Q: The target is a putative SPP1-family phage head-tail adaptor from Sporomusaceae: MSVAAKNKKIILQEPIKVEDDKGGRAVTGYNSYTVWAEFWKPKVVTADSTGTMLSELTRNIIIWRRSDIRKGWRVLYGSKIFSVEHVYDWEKNETMLVCKEVVR

The starting antibody Fv, with heavy (HC) and light (LC) chains each numbered sequentially, is: VH: QVQLVQSGAEVKKPGSSVKVSCKASGGTLYDHIVSWVRQAPGQGLEWMGGIFQRAGLINYAQKFQGRVTITADESTSTAYMELSSLRSEDTAVYYCARLSDFYDSDGDIIVNVPDIWGQGTTVTVSS VL: QSALTQPASVSASPGQSITISCTGTSSDVDLLSDVSWYQQHPGKAPKLLIFDVSKRLSGVSHRFSGSKSGNTASLTISGLQAEDEADYYCASDAENGKIVFGTGTKVTVL

Computed backbone of the complex, before any changes:
Amino acid sequence: MSVAAKNKKIILQEPIKVEDDKGGRAVTGYNSYTVWAEFWKPKVVTADSTGTMLSELTRNIIIWRRSDIRKGWRVLYGSKIFSVEHVYDWEKNETMLVCKEVVR
Amino acid sequence: QVQLVQSGAEVKKPGSSVKVSCKASGGTLYDHIVSWVRQAPGQGLEWMGGIFQRAGLINYAQKFQGRVTITADESTSTAYMELSSLRSEDTAVYYCARLSDFYDSDGDIIVNVPDIWGQGTTVTVSS
Amino acid sequence: QSALTQPASVSASPGQSITISCTGTSSDVDLLSDVSWYQQHPGKAPKLLIFDVSKRLSGVSHRFSGSKSGNTASLTISGLQAEDEADYYCASDAENGKIVFGTGTKVTVL
């Protein structure tokens, strides 16, 4: 994979979690990091074990390797917000983010 | 059609503050990036900062860091820009602009750019 | 440190073509990847003409075209008309959703 394939600017958002006065944890804001990314085309996943047609869309987003991203981070791309669902090491020097768009 | 209507012209003394409003009609601001851009007489466009309220993201140009505050109110679809410690060189027309997503043939966002502009608010700073 | 430099002015006679350049600083070649172009008549807000280097907004005359080569984006106005006399700005998306505007070009129709 070449540097030219990463041609989209995104903002990674790391949730800032603070213990609330009830002993739980609440998200109070985000740390933001701008990185270059490659978006893979959406995949349509069809059919369950009964043969019923199902469609499920996720977005695979490839960035340069980093180890800090976890499920619950967000990706901002234009006016769209994606939640990070899974994080994988990808190729030798990349990270794959499996994301779903957050709808209102 | 979405329109951005800004508050009226203001005359201010040096050292004071100004707060300009930008209200969307026919649409919302919460789900969009809103930028503030100024233009001094005879000069070019100068980006001051922007807000993406839904994402909790606010950015300021380095030049204005510490003097500018950008906020938004979802319930009224109104964004605000406040500039403090005014000087005569802050005399300018101040614009708000809402960015629009534009898409490629695959349905992916290709760019997000200022598309809908307010009419501008003239702020004059004089003794 | 990002900046977009344009010529201060360009002029030509009606019917001619002009080209307005928008040059990024040498340290930020990615600044030109998504250039947009704005037209501003005196006393009016800027108006989006071109996004993503070369794509015209709906309703914009085909006399306006955008391109890029190397570290320079260009707006070309063919068949110059009196109403094209205006200021023109390139713009680009910088880090963290910040916007960089070009220095602006006054187009004069002779």

A: Every structure and binding outcome here is a computed prediction, not a measurement.

Q: Does LC S33T + N96G favour or disfavour binding?

A: Neither, by prediction, so the starting design remains the baseline. LC Thr33 loses serine's faint contact with target Trp36. In CDR-L3, Gly96 gives up asparagine's side-chain hydrogen bond to target Thr34 but keeps the backbone one, which may be enough.

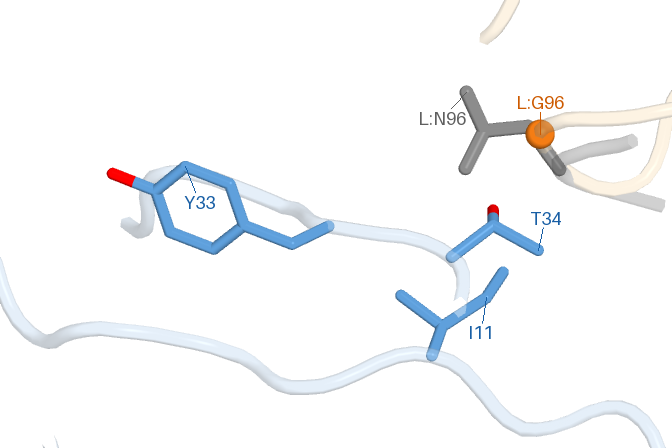
LC N96G beside target Ile11, Tyr33 and Thr34, with the old side chain gray, the new orange and the target blue. Throughout, dashed lines are the polar contacts of just the one model drawn; some don't hold up in repeat predictions, and the text doesn't count them.

Q: With HC G56N + V111A, should we expect improvement?

A: Yes, improvement is expected, and this mutant becomes the baseline. In CDR-H2, Asn56 packs against target Tyr30, where glycine had no steady contact. HC position 111 makes no lasting contact before or after. The added packing is a plausible cause, though neither substitution is tested alone.

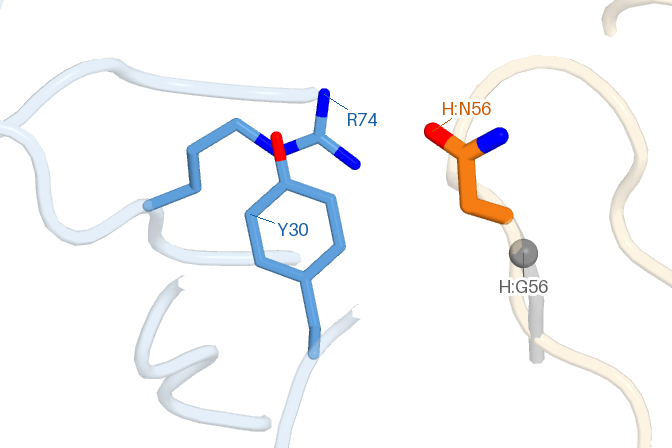
HC G56N with target Tyr30 and Arg74.

Q: How would LC A94G fare against the baseline?

A: It is predicted to be on par, so the baseline stands. Removing this CDR-L3 methyl group sacrifices no steady contact, and glycine only grazes target Lys9.

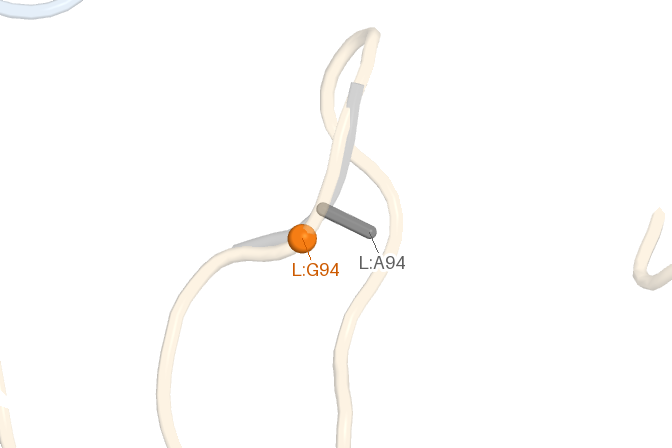
LC A94G, with no target residue close enough to draw.

Q: Which way does affinity move with HC D108Q + I110P + LC D93V?

A: Sharply downward in the prediction, and the mutant is dropped. In CDR-H3, neutral Gln108 cannot keep aspartate's salt bridge to target Arg59. Pro110 loses a light contact with target Lys8 and may distort the loop. LC Val93 loses the backbone hydrogen bond to target Lys9. Any of these could contribute.

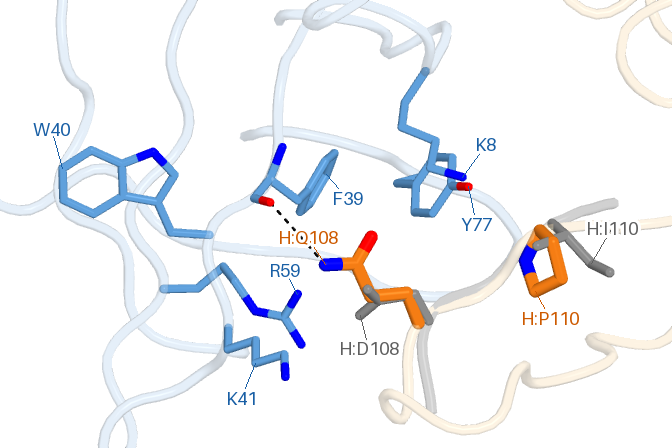
HC D108Q + I110P near target Lys8, Lys41, Arg59 and Tyr77.

Q: Would HC R54K + N112D strengthen binding?

A: No, predicted binding weakens, so the baseline stays. In CDR-H2, Lys54 still packs on target Ile81 but loses arginine's hydrogen bond to the target Val102 backbone and its contact with target Arg104. HC Asp112 retains packing on target Gly78. The missing guanidinium may matter, as may the new negative charge.

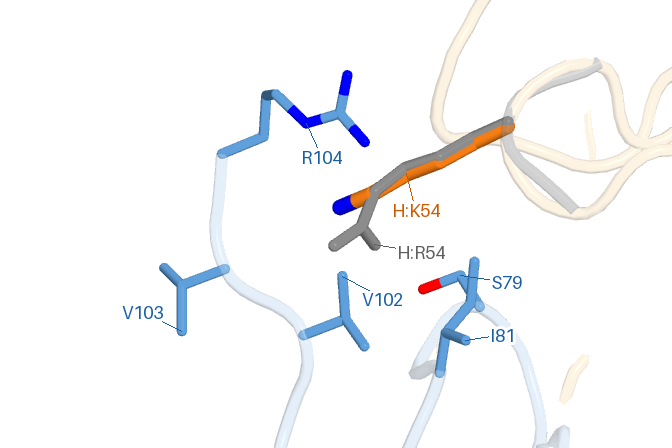
HC R54K with target Ile81, Val102 and Arg104.

Q: Does LC S33D favour or disfavour binding?

A: It is predicted to do neither and is not kept. In this baseline, CDR-L1 Ser33 packs against target Trp36, whereas aspartate just brushes it. HC Leu57 gains packing on target Leu76, perhaps compensating.

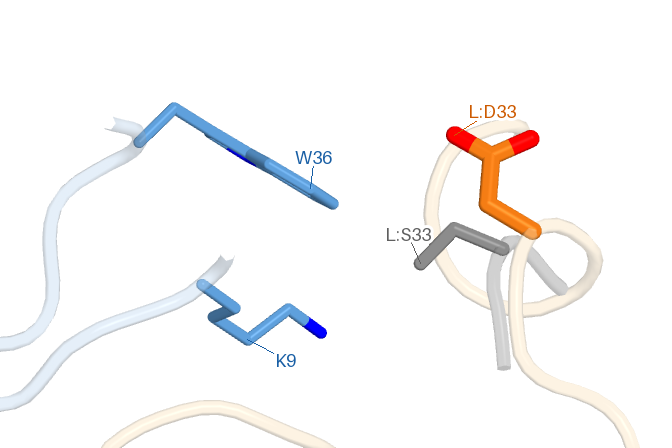
LC S33D with target Lys9 and Trp36.

Q: Should we expect HC D101N + LC G97R to improve the binder?

A: No, expect a decline, leaving the baseline unchanged. In CDR-H3, Asn101 keeps aspartate's hydrogen bonds to target Ser79, and LC Arg97 packs on target Ile11, which glycine hardly reached. The contacts do not explain the decline, though both substitutions make the binder more positive near a basic surface.

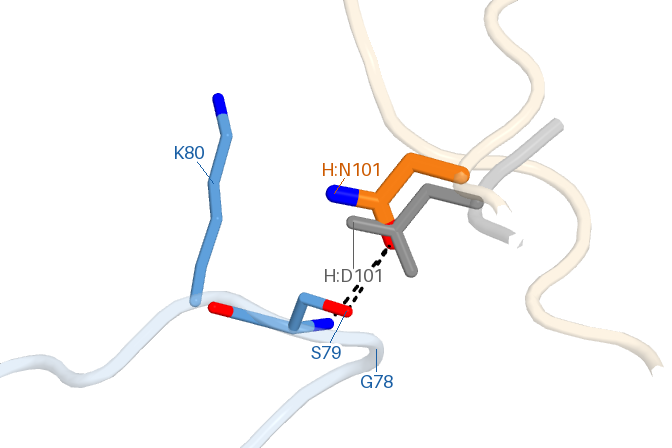
HC D101N with target Gly78, Ser79 and Lys80.

Q: How would the binder fare carrying HC I33F?

A: Better, by prediction, making this the new baseline. In CDR-H1, Phe33 skims target Gly78 as isoleucine did, and now target Ile11 too. HC Asp101 gains packing on target Gly78, and LC Asn96 on target Ser32. The larger ring may help by settling nearby loops.

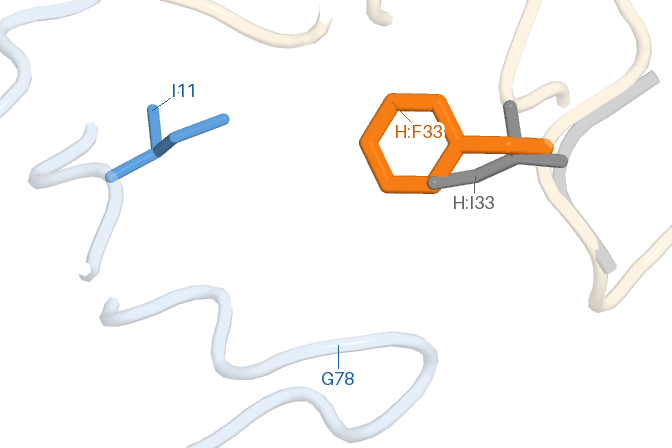
HC I33F with target Ile11 and Gly78.

Q: Where does affinity go with HC H32Y + D108E + LC A94G?

A: Predicted affinity rises, and all three enter the baseline. HC Glu108 preserves the salt bridge to target Arg59 with a longer side chain. HC Tyr32 grazes target Ser79, where histidine had no steady contact, while HC Tyr103 loosens from target Lys80. LC Gly94 again brushes target Lys9. It made little difference alone, which points tentatively to the HC pair.

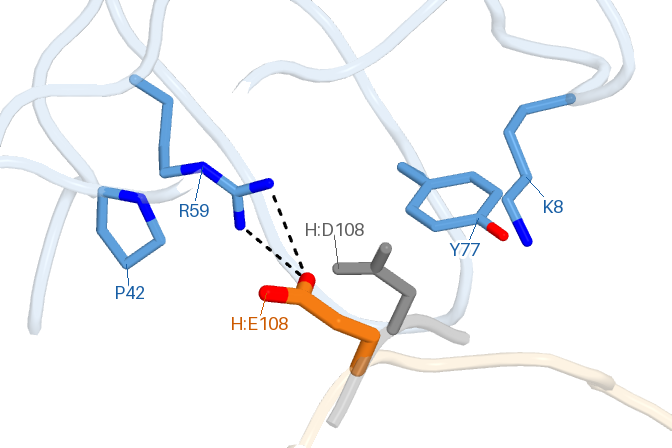
HC D108E with target Lys8, Pro42, Arg59 and Tyr77.

Q: Would LC S33T + G97R make binding stronger?

A: No, modelled binding stays about the same, and neither is kept. LC Thr33 packs on target Trp36 as serine did. LC Arg97 packs on target Ile11 and hydrogen-bonds to the target Gly78 backbone, but LC Asn96 loses its contact with target Ser32. Arginine being tolerated here casts suspicion on HC D101N for the earlier decline.

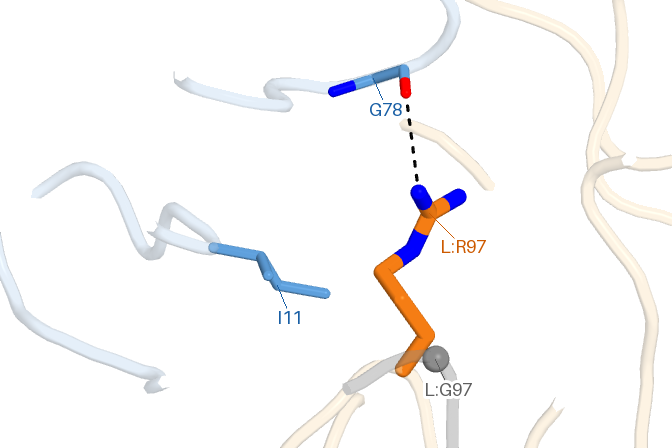
LC G97R with target Ile11 and Gly78.

Q: Is binding favoured or disfavoured by HC D101N + I109V + LC D93S?

A: It is strongly disfavoured in the prediction, so the baseline holds. HC Asn101 loses the hydrogen bond to target Ser79's side chain and the packing on target Gly78. HC Val109 keeps its contacts with target Tyr77 and Lys80, and LC Ser93 its backbone bond to target Lys9. Removing two negative charges near lysines may hurt, but the effects cannot be separated.

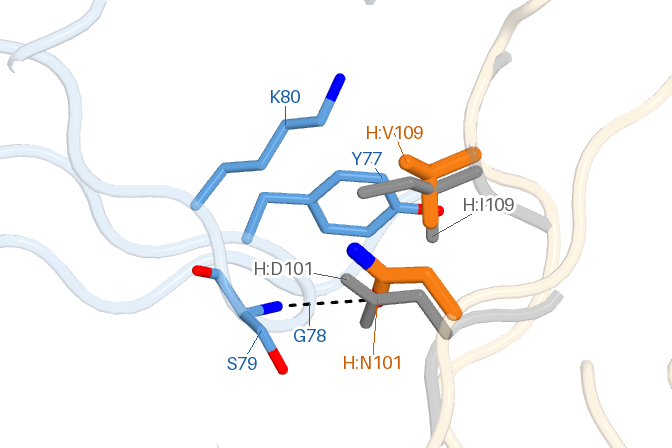
HC I109V + D101N with target Tyr77, Gly78, Ser79 and Lys80.

Q: Should we expect improvement from HC R54Y + I109E + LC G94L?

A: No, expect a steep decline, and the mutant is discarded. It has no reliable modelled pose, so its contacts are unknown. It replaces the HC arginine that bonds to target Val102, puts charge where HC Ile109 packs on target Tyr77 and Lys80, and adds bulk near target Lys9. Any might disrupt docking.

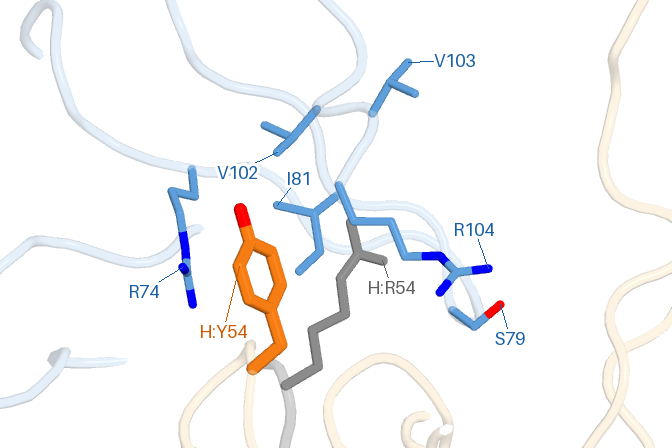
HC R54Y with target Ile81, Val102 and Arg104.

Q: How would HC I109N compare with the baseline?

A: It is predicted to be worse and is not adopted. Asn109 keeps its backbone bond and packing with target Tyr77, and even adds a backbone bond to target Lys8, but loses packing on target Lys80. This CDR-H3 position seems to need a nonpolar side chain against the lysine's hydrocarbon stem.

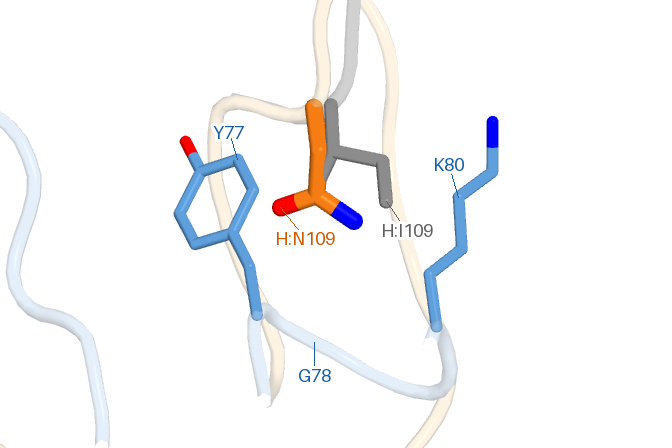
HC I109N with target Tyr77, Gly78 and Lys80.

Q: Which way does HC Y32D + Y103S + LC G97A move affinity?

A: Downward, as modelled, so the baseline remains. HC Asp32 still grazes target Ser79 and LC Ala97 target Ile11, while HC Ser103 loses tyrosine's faint contact with target Lys80. Such small changes explain little, though the two lost rings may have supported the loops.

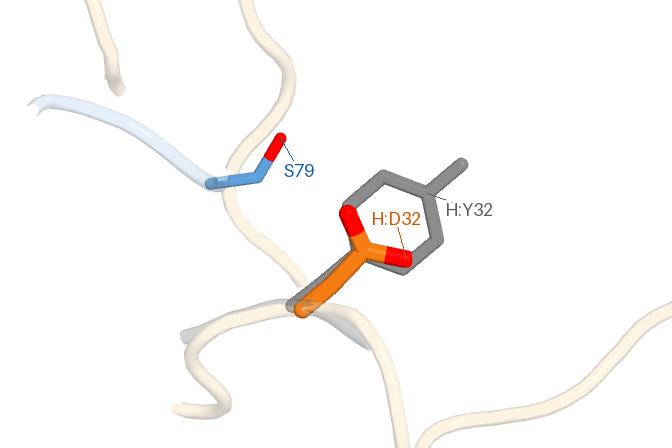
HC Y32D with target Ser79.

Q: Would binding get stronger with LC S33M?

A: No, predicted binding is about the same, and serine stays. Methionine keeps the packing on target Trp36 and extends to target Asn7, without evident benefit.

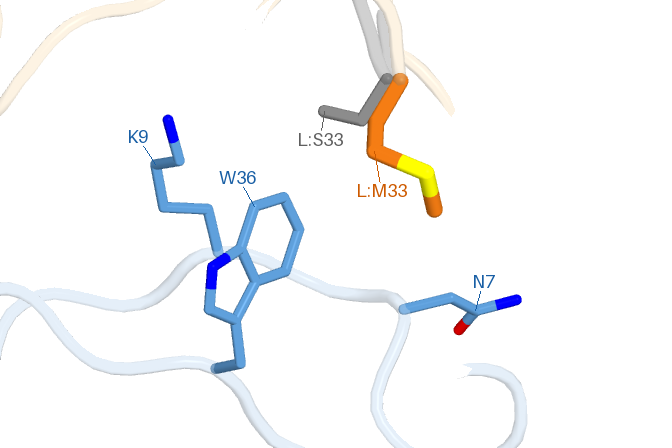
LC S33M with target Asn7, Lys9 and Trp36.

Q: Which design is best overall?

A: The one carrying HC H32Y + I33F + G56N + D108E + V111A + LC A94G, predicted to bind far better than the start: VH: QVQLVQSGAEVKKPGSSVKVSCKASGGTLYDYFVSWVRQAPGQGLEWMGGIFQRANLINYAQKFQGRVTITADESTSTAYMELSSLRSEDTAVYYCARLSDFYDSDGEIIANVPDIWGQGTTVTVSS VL: QSALTQPASVSASPGQSITISCTGTSSDVDLLSDVSWYQQHPGKAPKLLIFDVSKRLSGVSHRFSGSKSGNTASLTISGLQAEDEADYYCASDGENGKIVFGTGTKVTVL

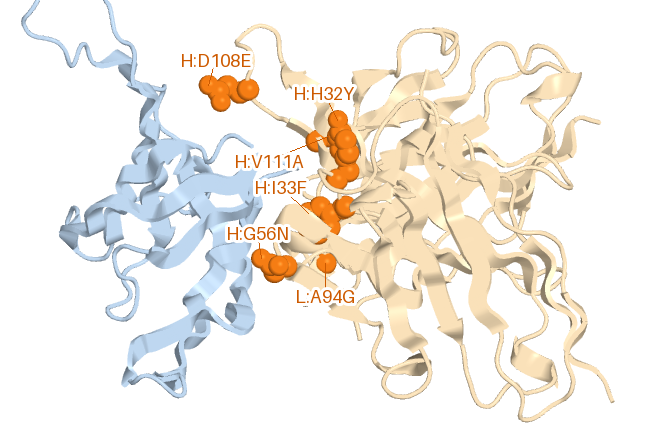
The final complex, with the target pale blue, the binder pale orange and side chains that differ from the start as orange spheres.

Q: What does this target want from a binder?

A: The predictions favour a CDR-H3 that grips the target from Tyr77 to Lys80, with HC Asp101 hydrogen-bonding to target Ser79 and nonpolar HC Ile109 packing on target Tyr77 and Lys80. They also favour acids facing the target's arginines: HC Glu108 at Arg59, and HC Asp31 and Glu74 at Arg104.

In CDR-H2, Phe52 and Arg54 cover target Ile81, the arginine also bonds to target Val102, and Asn56 meets target Tyr30. In CDR-H1, phenylalanine at 33 helps on its own, and tyrosine at 32 may contribute. LC Asp93 and Asn96 make backbone bonds to target Lys9 and Thr34, while LC position 33 tolerates varied side chains.

The predictions argue against a polar residue at HC 109. Less certainly, because these substitutions come only in combinations, they discourage replacing HC Arg54 or neutralising HC 101, HC 108 or LC 93.